# Mutations in a minibinder against CutA

The target was the divalent-cation tolerance protein CutA from Pseudomonadota.

Target sequence: MSNYKLLYITCGSKLEANKIGKFLVKNKLAACTNIIPNIQSIFKWNNKVKSSKEYILIGKTQKKNIKKIIKSVKSQHSYDCPCILFFNIHSGSNTFLKWISNNS

Starting binder sequence: NESAEAKIRRLKREVEAAMRAVLRARDDDAFQERSNALYDALYDYGQALLKTGGGREKLAEIARYLFREARKLKGKDRRKMLKRLRMAFEFLAQ

In silico complex, binder last:
Amino acid sequence: MSNYKLLYITCGSKLEANKIGKFLVKNKLAACTNIIPNIQSIFKWNNKVKSSKEYILIGKTQKKNIKKIIKSVKSQHSYDCPCILFFNIHSGSNTFLKWISNNS
Amino acid sequence: NESAEAKIRRLKREVEAAMRAVLRARDDDAFQERSNALYDALYDYGQALLKTGGGREKLAEIARYLFREARKLKGKDRRKMLKRLRMAFEFLAQ
């Protein structure tokens, strides 16, 4: 597994995605973040299939930041059980991976 | 073609309408969905205000309105909304 991680967070509002995204970059917990707006989330709640509008916050970061990201995002996220996932970045361009290292 | 001033007035009305919809929510699902719509509207208004002179004063005005209206909520809904609004305005005022 590489040192580089792709961060995946779902947010209930545009405000939340922007607030958390800027927080992560400002604190060098992610080198950069992206927001995918207006997604449709489909999930089961109380044995019923429900749908809602949400936002995906993507981040590029390093393994060393995982624990701090989870703790700080949980503390400010509006959901009691927020989606906070990390995917392994198997490979990428060397110059961009170095940039992630220098900025996170 | 909407003027910057007309856009500001429209976005303010959308924040106010979204807040009224929150106050009418009758269950937790409606409260959460309408609260998120309020935060979307508030973000759009805040971003538009950054592009105008006097935006800080208008931000304070909508904050006073939203905090006053949020105090009409009961129990856990009131506590949650007041907390989320404080966080939102700390962010928007930066």
């Amino acid at each position: 597994m590489s040192n580089y991680k792709l961060l995946y967070i779902t947010c209930g509002s545009k405000l939340e995605a922007n607030k958390i995204g800027k927080f992560l970059v400002k604190n060098k917990l992610a080198a950069c973040t992206n927001i995918i707006p207006n997604i449709q989330s489909i999930f089961k709640w109380n044995n019923k299939v429900k749908s809602s509008k949400e936002y995906i916050l993507i981040g590029k970061t390093q393994k060393k930041n995982i624990k701090k990201i989870i703790k700080s995002v949980k503390s400010q996220h509006s959901y009691d059980c927020p989606c906070i996932l990390f995917f392994n970045i198997h490979s990428g361009s060397n110059t961009f991976l170095k940039w992630i290292s220098n900025n996170s | 073609n909407e003027s910057a001033e007309a856009k500001i007035r429209r976005l303010k009305r959308e924040v106010e309408a979204a807040m009224r919809a929150v106050l009418r929510a009758r269950d937790d699902d409606a409260f959460q969905e309408r609260s998120n719509a309020l935060y979307d509207a508030l973000y759009d208004y805040g971003q538009a205000l950054l592009k105008t002179g006097g935006g800080r004063e208008k931000l304070a005005e909508i904050a006073r309105y939203l905090f006053r209206e949020a105090r009409k909520l009961k129990g856990k809904d009131r506590r949650k909304m007041l907390k989320r609004l404080r966080m939102a305005f700390e962010f928007l005022a930066q």

All structures and binding outcomes here were computed, and none was checked by experiment.

## Trial 1: Y39->F

Y39->F, in the binder's second helix, was predicted to outperform the starting design. The tyrosine had rested against target S13, whereas the phenylalanine lay against target L15, a nonpolar partner that probably suited a ring without a hydroxyl. Binder L92 also reached L15, although binder R84 lost its salt bridge to target E16. This variant became the working design.

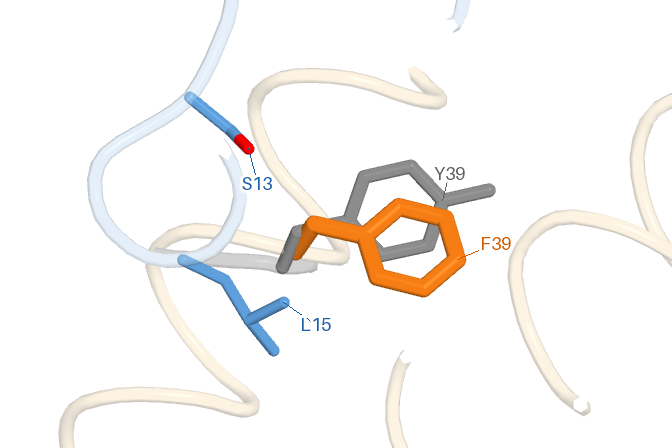
Y39->F near target S13 and L15, with the old side chain in gray, the new one in orange and target residues in blue. Throughout, dashed lines are the polar contacts of just the one model drawn; the discussion ignores those that don't recur across predictions.

## Trial 2: N36->F

N36->F, also in helix 2, gave a large loss of predicted affinity. The asparagine had touched target G12, and the ring extended to S13 and Y79 as well. Binder R84 gained a hydrogen bond to the target S78 backbone, while binder Q32 lost contact with Y79. The added contacts did not explain the loss, and N36 stayed.

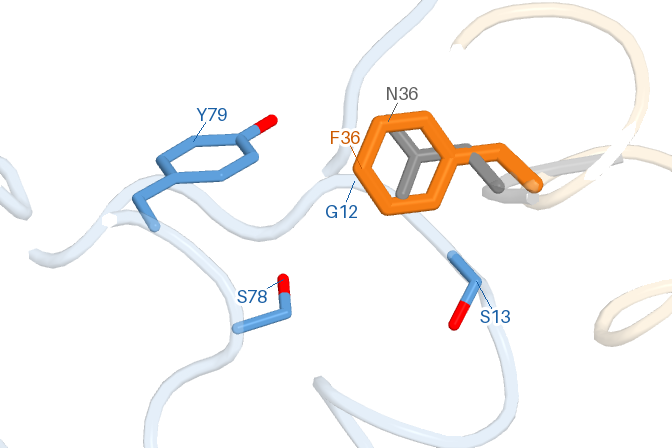
N36->F with target G12, S13, S78 and Y79.

## Trial 3: M87->D

M87->D, in helix 4, left predicted binding about the same. The methionine had lain across target K19 and Q76, while the shorter aspartate only grazed K19. Either that packing contributed little or a negative charge near the lysine offset its loss. The working design kept M87.

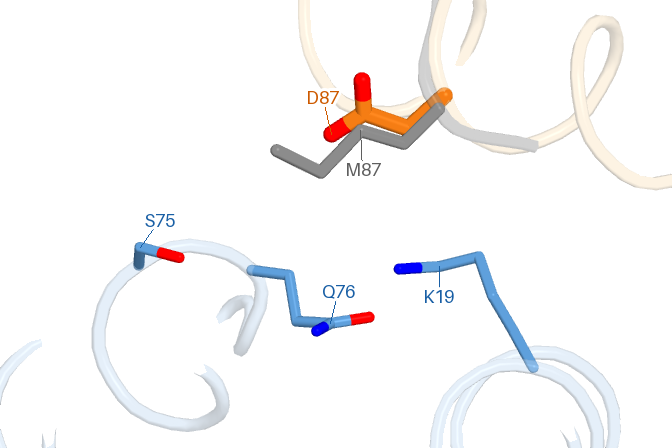
M87->D with target K19, S75 and Q76.

## Trial 4: N36->T

The N36->T binder was predicted to fall far short of the working design. Threonine formed a hydrogen bond to the backbone of target G12, but binder Q32 lost target Y79 and binder D40 lost target S13. Both replacements of N36 thus separated Q32 from Y79, suggesting that asparagine helped its neighbors sit well against these loops. It was retained.

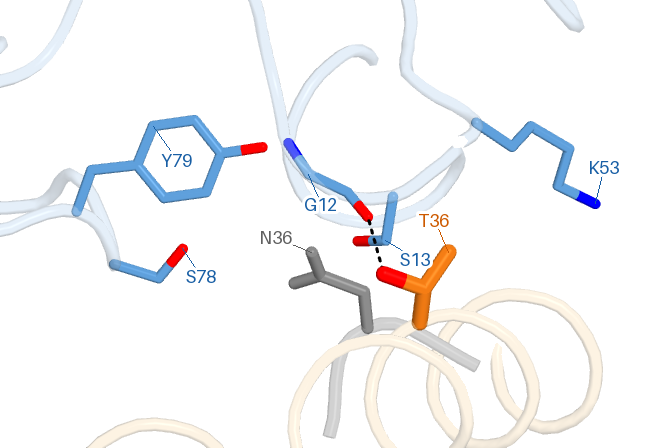
N36->T with target G12, S13, K53, S78 and Y79.

## Trial 5: A88->I

With A88->I, predicted affinity dropped sharply, and the mutation was discarded. The alanine in helix 4 had sat against target L15, and the isoleucine variant could not be placed reliably on the target. A bulky, branched side chain probably did not fit where the helix approached L15 so closely.

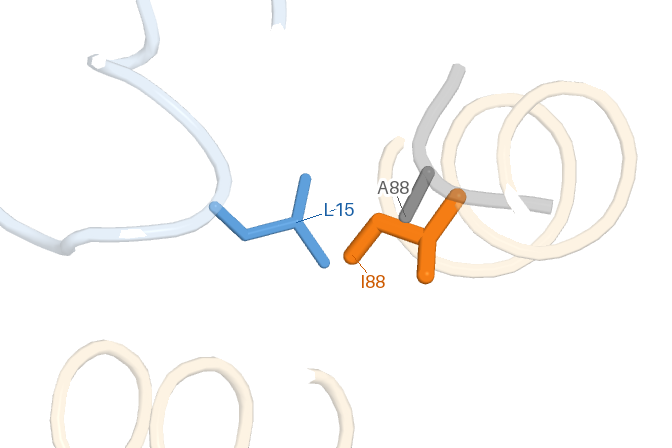
A88->I beside target L15.

## Trial 6: F39->L

F39->L made predicted binding much worse. The phenylalanine had made firm contact with target L15, but leucine only brushed S13 and L15. Hydrophobic character alone therefore seemed insufficient without the reach and flat face of a ring. F39 stayed.

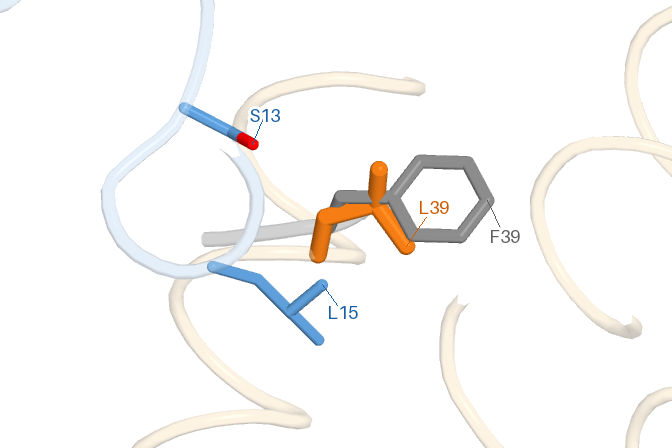
F39->L with target S13 and L15.

## Trial 7: D40->W

The D40->W binder performed far below the working design in the prediction and was dropped. From helix 2, the aspartate had formed a salt bridge with target K53, hydrogen-bonded to Y55 and the K14 backbone, and nestled against S13 and Y55. The variant yielded no dependable binding arrangement, plausibly because tryptophan could not replace the carboxylate in this polar network.

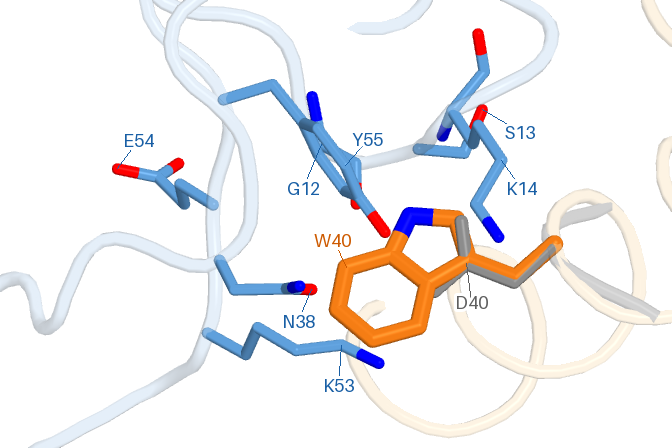
D40->W laid onto the earlier design's pose, with target residues including S13, K14, K53 and Y55.

## Trial 8: R84->Q

R84->Q, in helix 4, produced a gain in predicted affinity. In the working design, the arginine had only leaned against target S78. Glutamine kept that contact and added a hydrogen bond to the target Q76 backbone, while binder K80 gained one to the S78 backbone. The shorter, neutral amide appeared better matched to this stretch of exposed main chain, and it was carried forward.

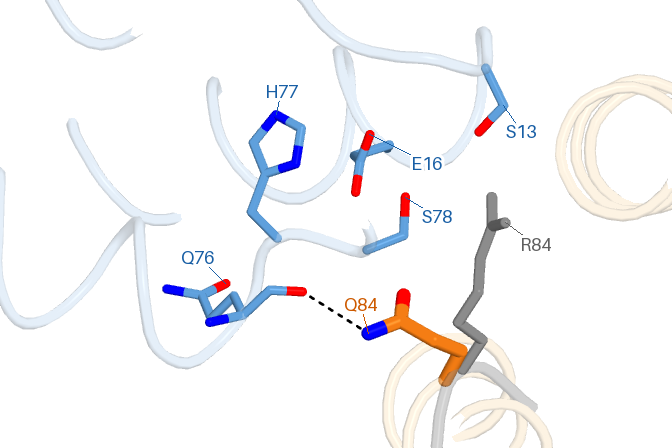
R84->Q with target S13, E16, Q76, H77 and S78.

## Trial 9: L92->F

L92->F, near the binder's C-terminus, had little effect on predicted binding. Both side chains contacted target L15, but with the larger one, neighboring binder F91 no longer did. The ring seemed to redistribute the packing around L15 without improving it, and L92 stayed.

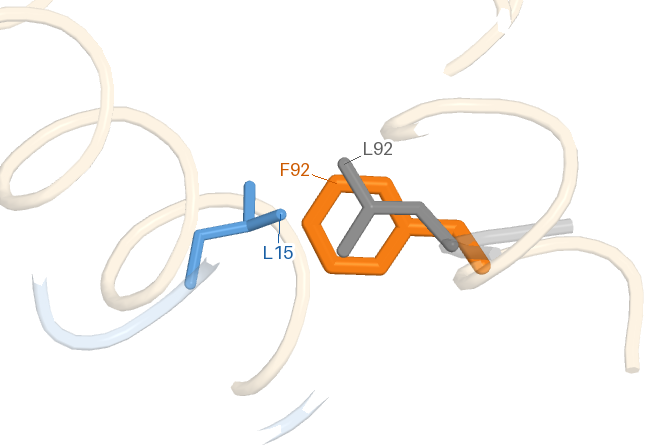
L92->F beside target L15.

## Trial 10: F91->Q

The F91->Q binder was predicted to be much weaker than the working design. The ring in helix 4 had covered target L15, N18, K19 and K22. Glutamine still touched L15 and K19 and hydrogen-bonded to N18, but it missed K22, and binder L92 lost L15. The hydrogen bond apparently could not replace a broad nonpolar surface, so F91 was kept.

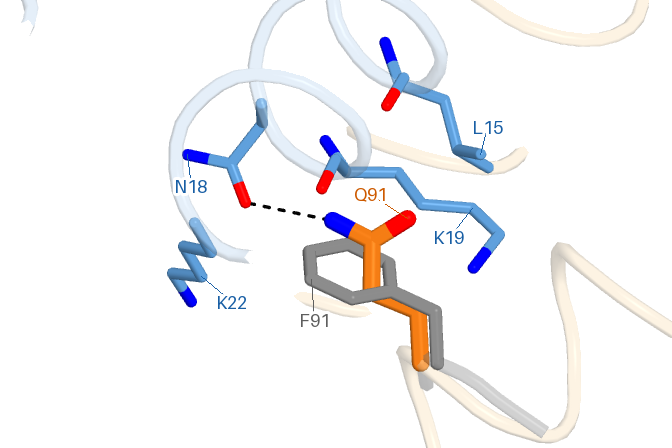
F91->Q with target L15, N18, K19 and K22.

## Trial 11: Q84->M

Q84->M caused a steep fall in predicted affinity and was not adopted. Glutamine had touched target S78 and bonded to the Q76 backbone, whereas the methionine variant had no well-defined position on the target. Methionine is similar in size but cannot donate a side-chain hydrogen bond. Since arginine had also supported a complex, the site probably needed a polar group.

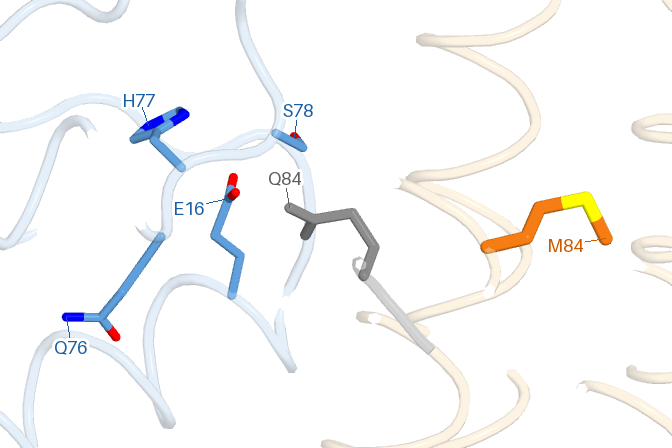
Q84->M laid onto the earlier design's pose, with target E16, Q76, H77 and S78.

## Trial 12: Y43->V

Y43->V, in helix 2, greatly worsened predicted binding. The tyrosine had spanned target K14, L15 and N18 and hydrogen-bonded to N18. With valine, the modelled complex was too uncertain to interpret. Removing the ring likely cost packing, and valine's branching close to the backbone is also unfavorable in helices. Y43 stayed.

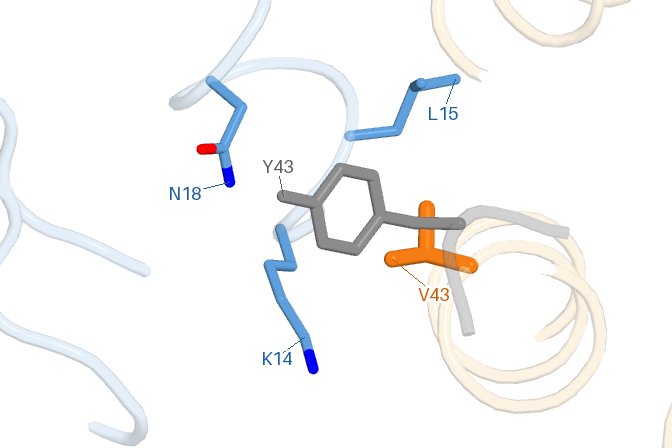
Y43->V with target K14, L15 and N18.

## Trial 13: L92->Y

The L92->Y binder was predicted to underperform the working design. Unlike leucine, tyrosine made only marginal contact with target L15, and binder F91 again lost that partner. Phenylalanine had been tolerated here, so the hydroxyl may have kept the ring from settling against the nonpolar side chain. L92 was retained.

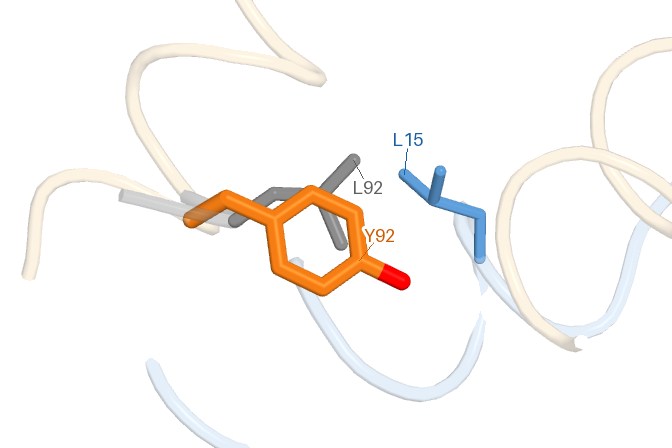
L92->Y beside target L15.

## Trial 14: Y43->A

Y43->A lowered predicted affinity and was set aside. Alanine still touched target K14 and L15 but lost both the packing and the hydrogen bond at N18, and binder F91 lost L15. The penalty was milder than with valine, so lost bulk could not explain both results. Alanine's better fit in a helix may have limited the damage.

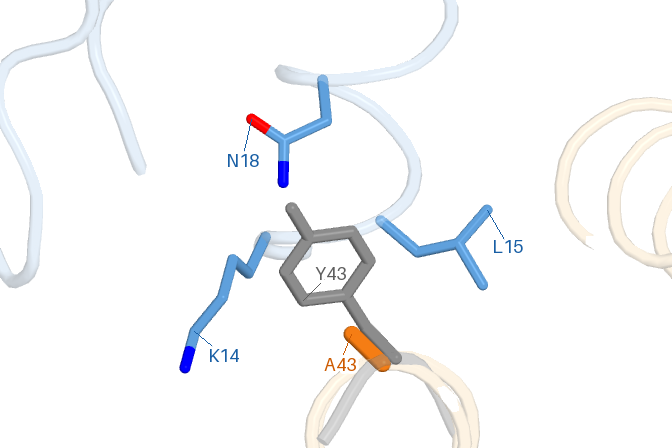
Y43->A with target K14, L15 and N18.

## Trial 15: Y43->F

Y43->F left predicted binding essentially unchanged. Phenylalanine preserved the contacts with target K14, L15 and N18 and gave up only the hydrogen bond to N18. Together with the smaller substitutions, this suggested that the ring mattered much more than its hydroxyl. The working design kept Y43.

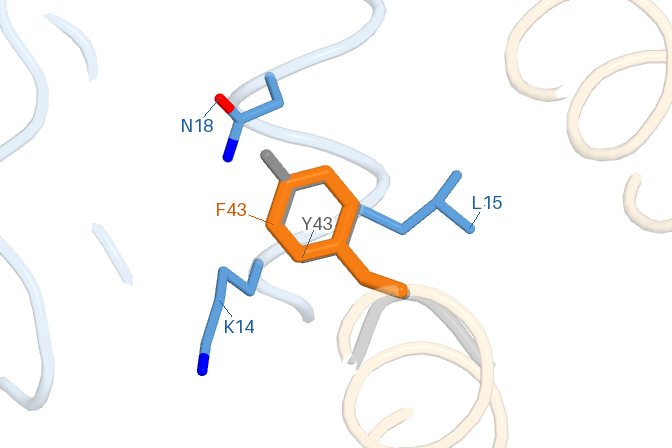
Y43->F with target K14, L15 and N18.

## Trial 16: D40->L

The D40->L binder was predicted to trail the working design by a wide margin. Leucine could not make the aspartate's polar bonds to target K14, K53 and Y55, and no credible complex emerged. Because leucine is much closer to aspartate in size than tryptophan is, the missing carboxylate was the likelier cause of both losses. D40 stayed.

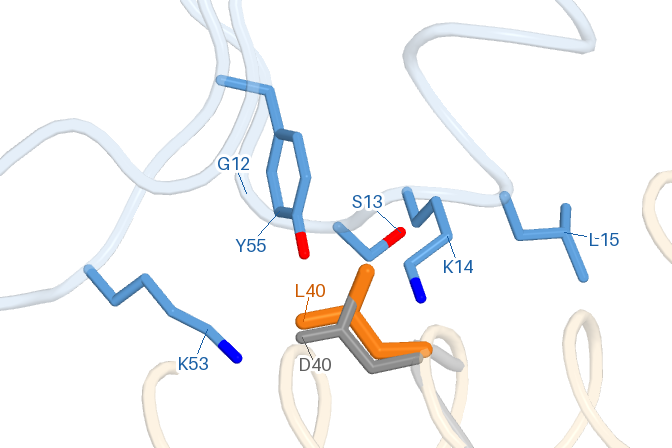
D40->L laid onto the earlier design's pose, with target residues including S13, K14, K53 and Y55.

## Trial 17: A37->R

A37->R, in helix 2, raised predicted affinity. The alanine had made no consistent contact with the target. Arginine reached the backbone of target G12 with a hydrogen bond and lay along target K53. These contacts apparently outweighed the repulsion between the two positive charges, which the nearby binder D40 may have softened. The mutation joined the working design.

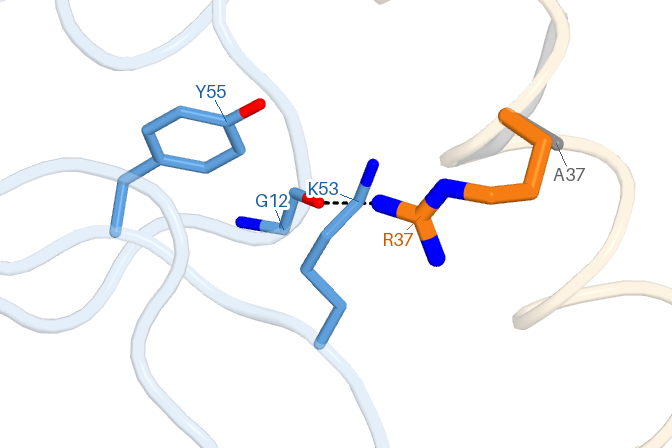
A37->R with target G12, K53 and Y55.

## Trial 18: F91->V

F91->V was predicted to weaken binding severely. Of the ring's partners, target L15, N18, K19 and K22, valine retained only K19. Binder L92 again lost L15, and a new hydrogen bond from binder Q32 to target S78 did not compensate. Polar and small nonpolar replacements had both fared poorly, pointing to a need for the ring's breadth, and F91 stayed.

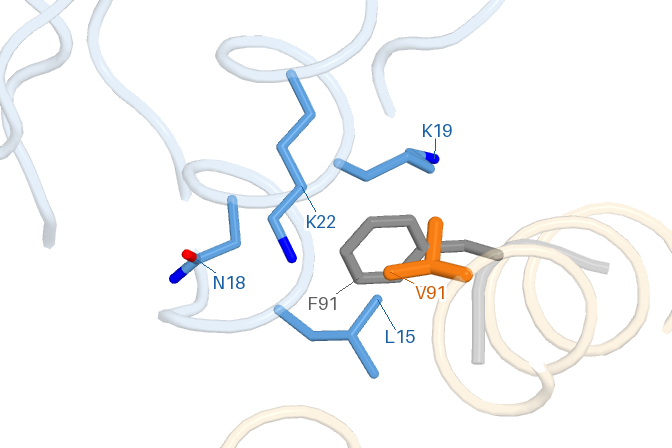
F91->V with target L15, N18, K19 and K22.

## Final design

The best design carried Y39->F, R84->Q and A37->R. It was predicted to bind far better than the starting design, with a confidently modelled interface.

Final binder sequence: NESAEAKIRRLKREVEAAMRAVLRARDDDAFQERSNRLFDALYDYGQALLKTGGGREKLAEIARYLFREARKLKGKDRRKMLKQLRMAFEFLAQ

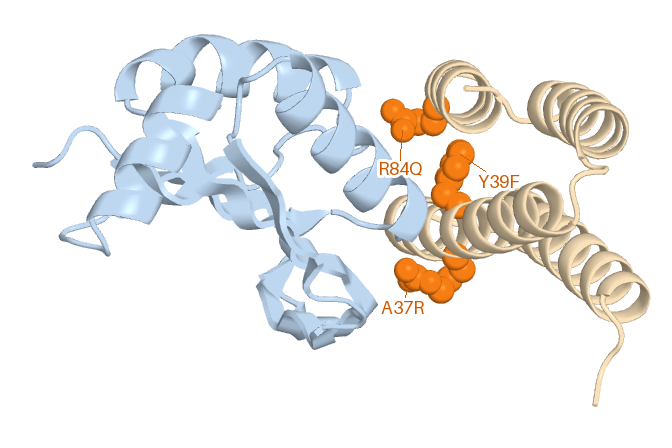
The final complex, with the target in pale blue, the binder in pale orange and the side chains that differ from the start as orange spheres.

## What the predictions favor against CutA

The predictions favored a close-fitting hydrophobic cluster around target L15, formed by binder positions 39, 42, 43, 88, 91 and 92. They preferred phenylalanine at 39 and 91, either tyrosine or phenylalanine at 43, a small alanine at 88, and leucine or phenylalanine at 92.

Beside that cluster, they favored an aspartate at binder position 40 to engage target K53, Y55 and the K14 backbone. Glutamine at 84 and arginine at 37 supplied hydrogen bonds to the backbone of target Q76 and G12, respectively, and asparagine was the best residue tried at 36. Position 87 accepted either methionine or aspartate. Binder D29 and D44 formed salt bridges with target K50 and K14 but were not tested.

The changes to avoid, by these predictions, were removing the rings at 39, 43 or 91, adding bulk at 88, placing tyrosine at 92, and putting hydrophobic side chains at the polar positions 36, 40 and 84. An added hydrogen bond did not rescue variants that lost surrounding packing.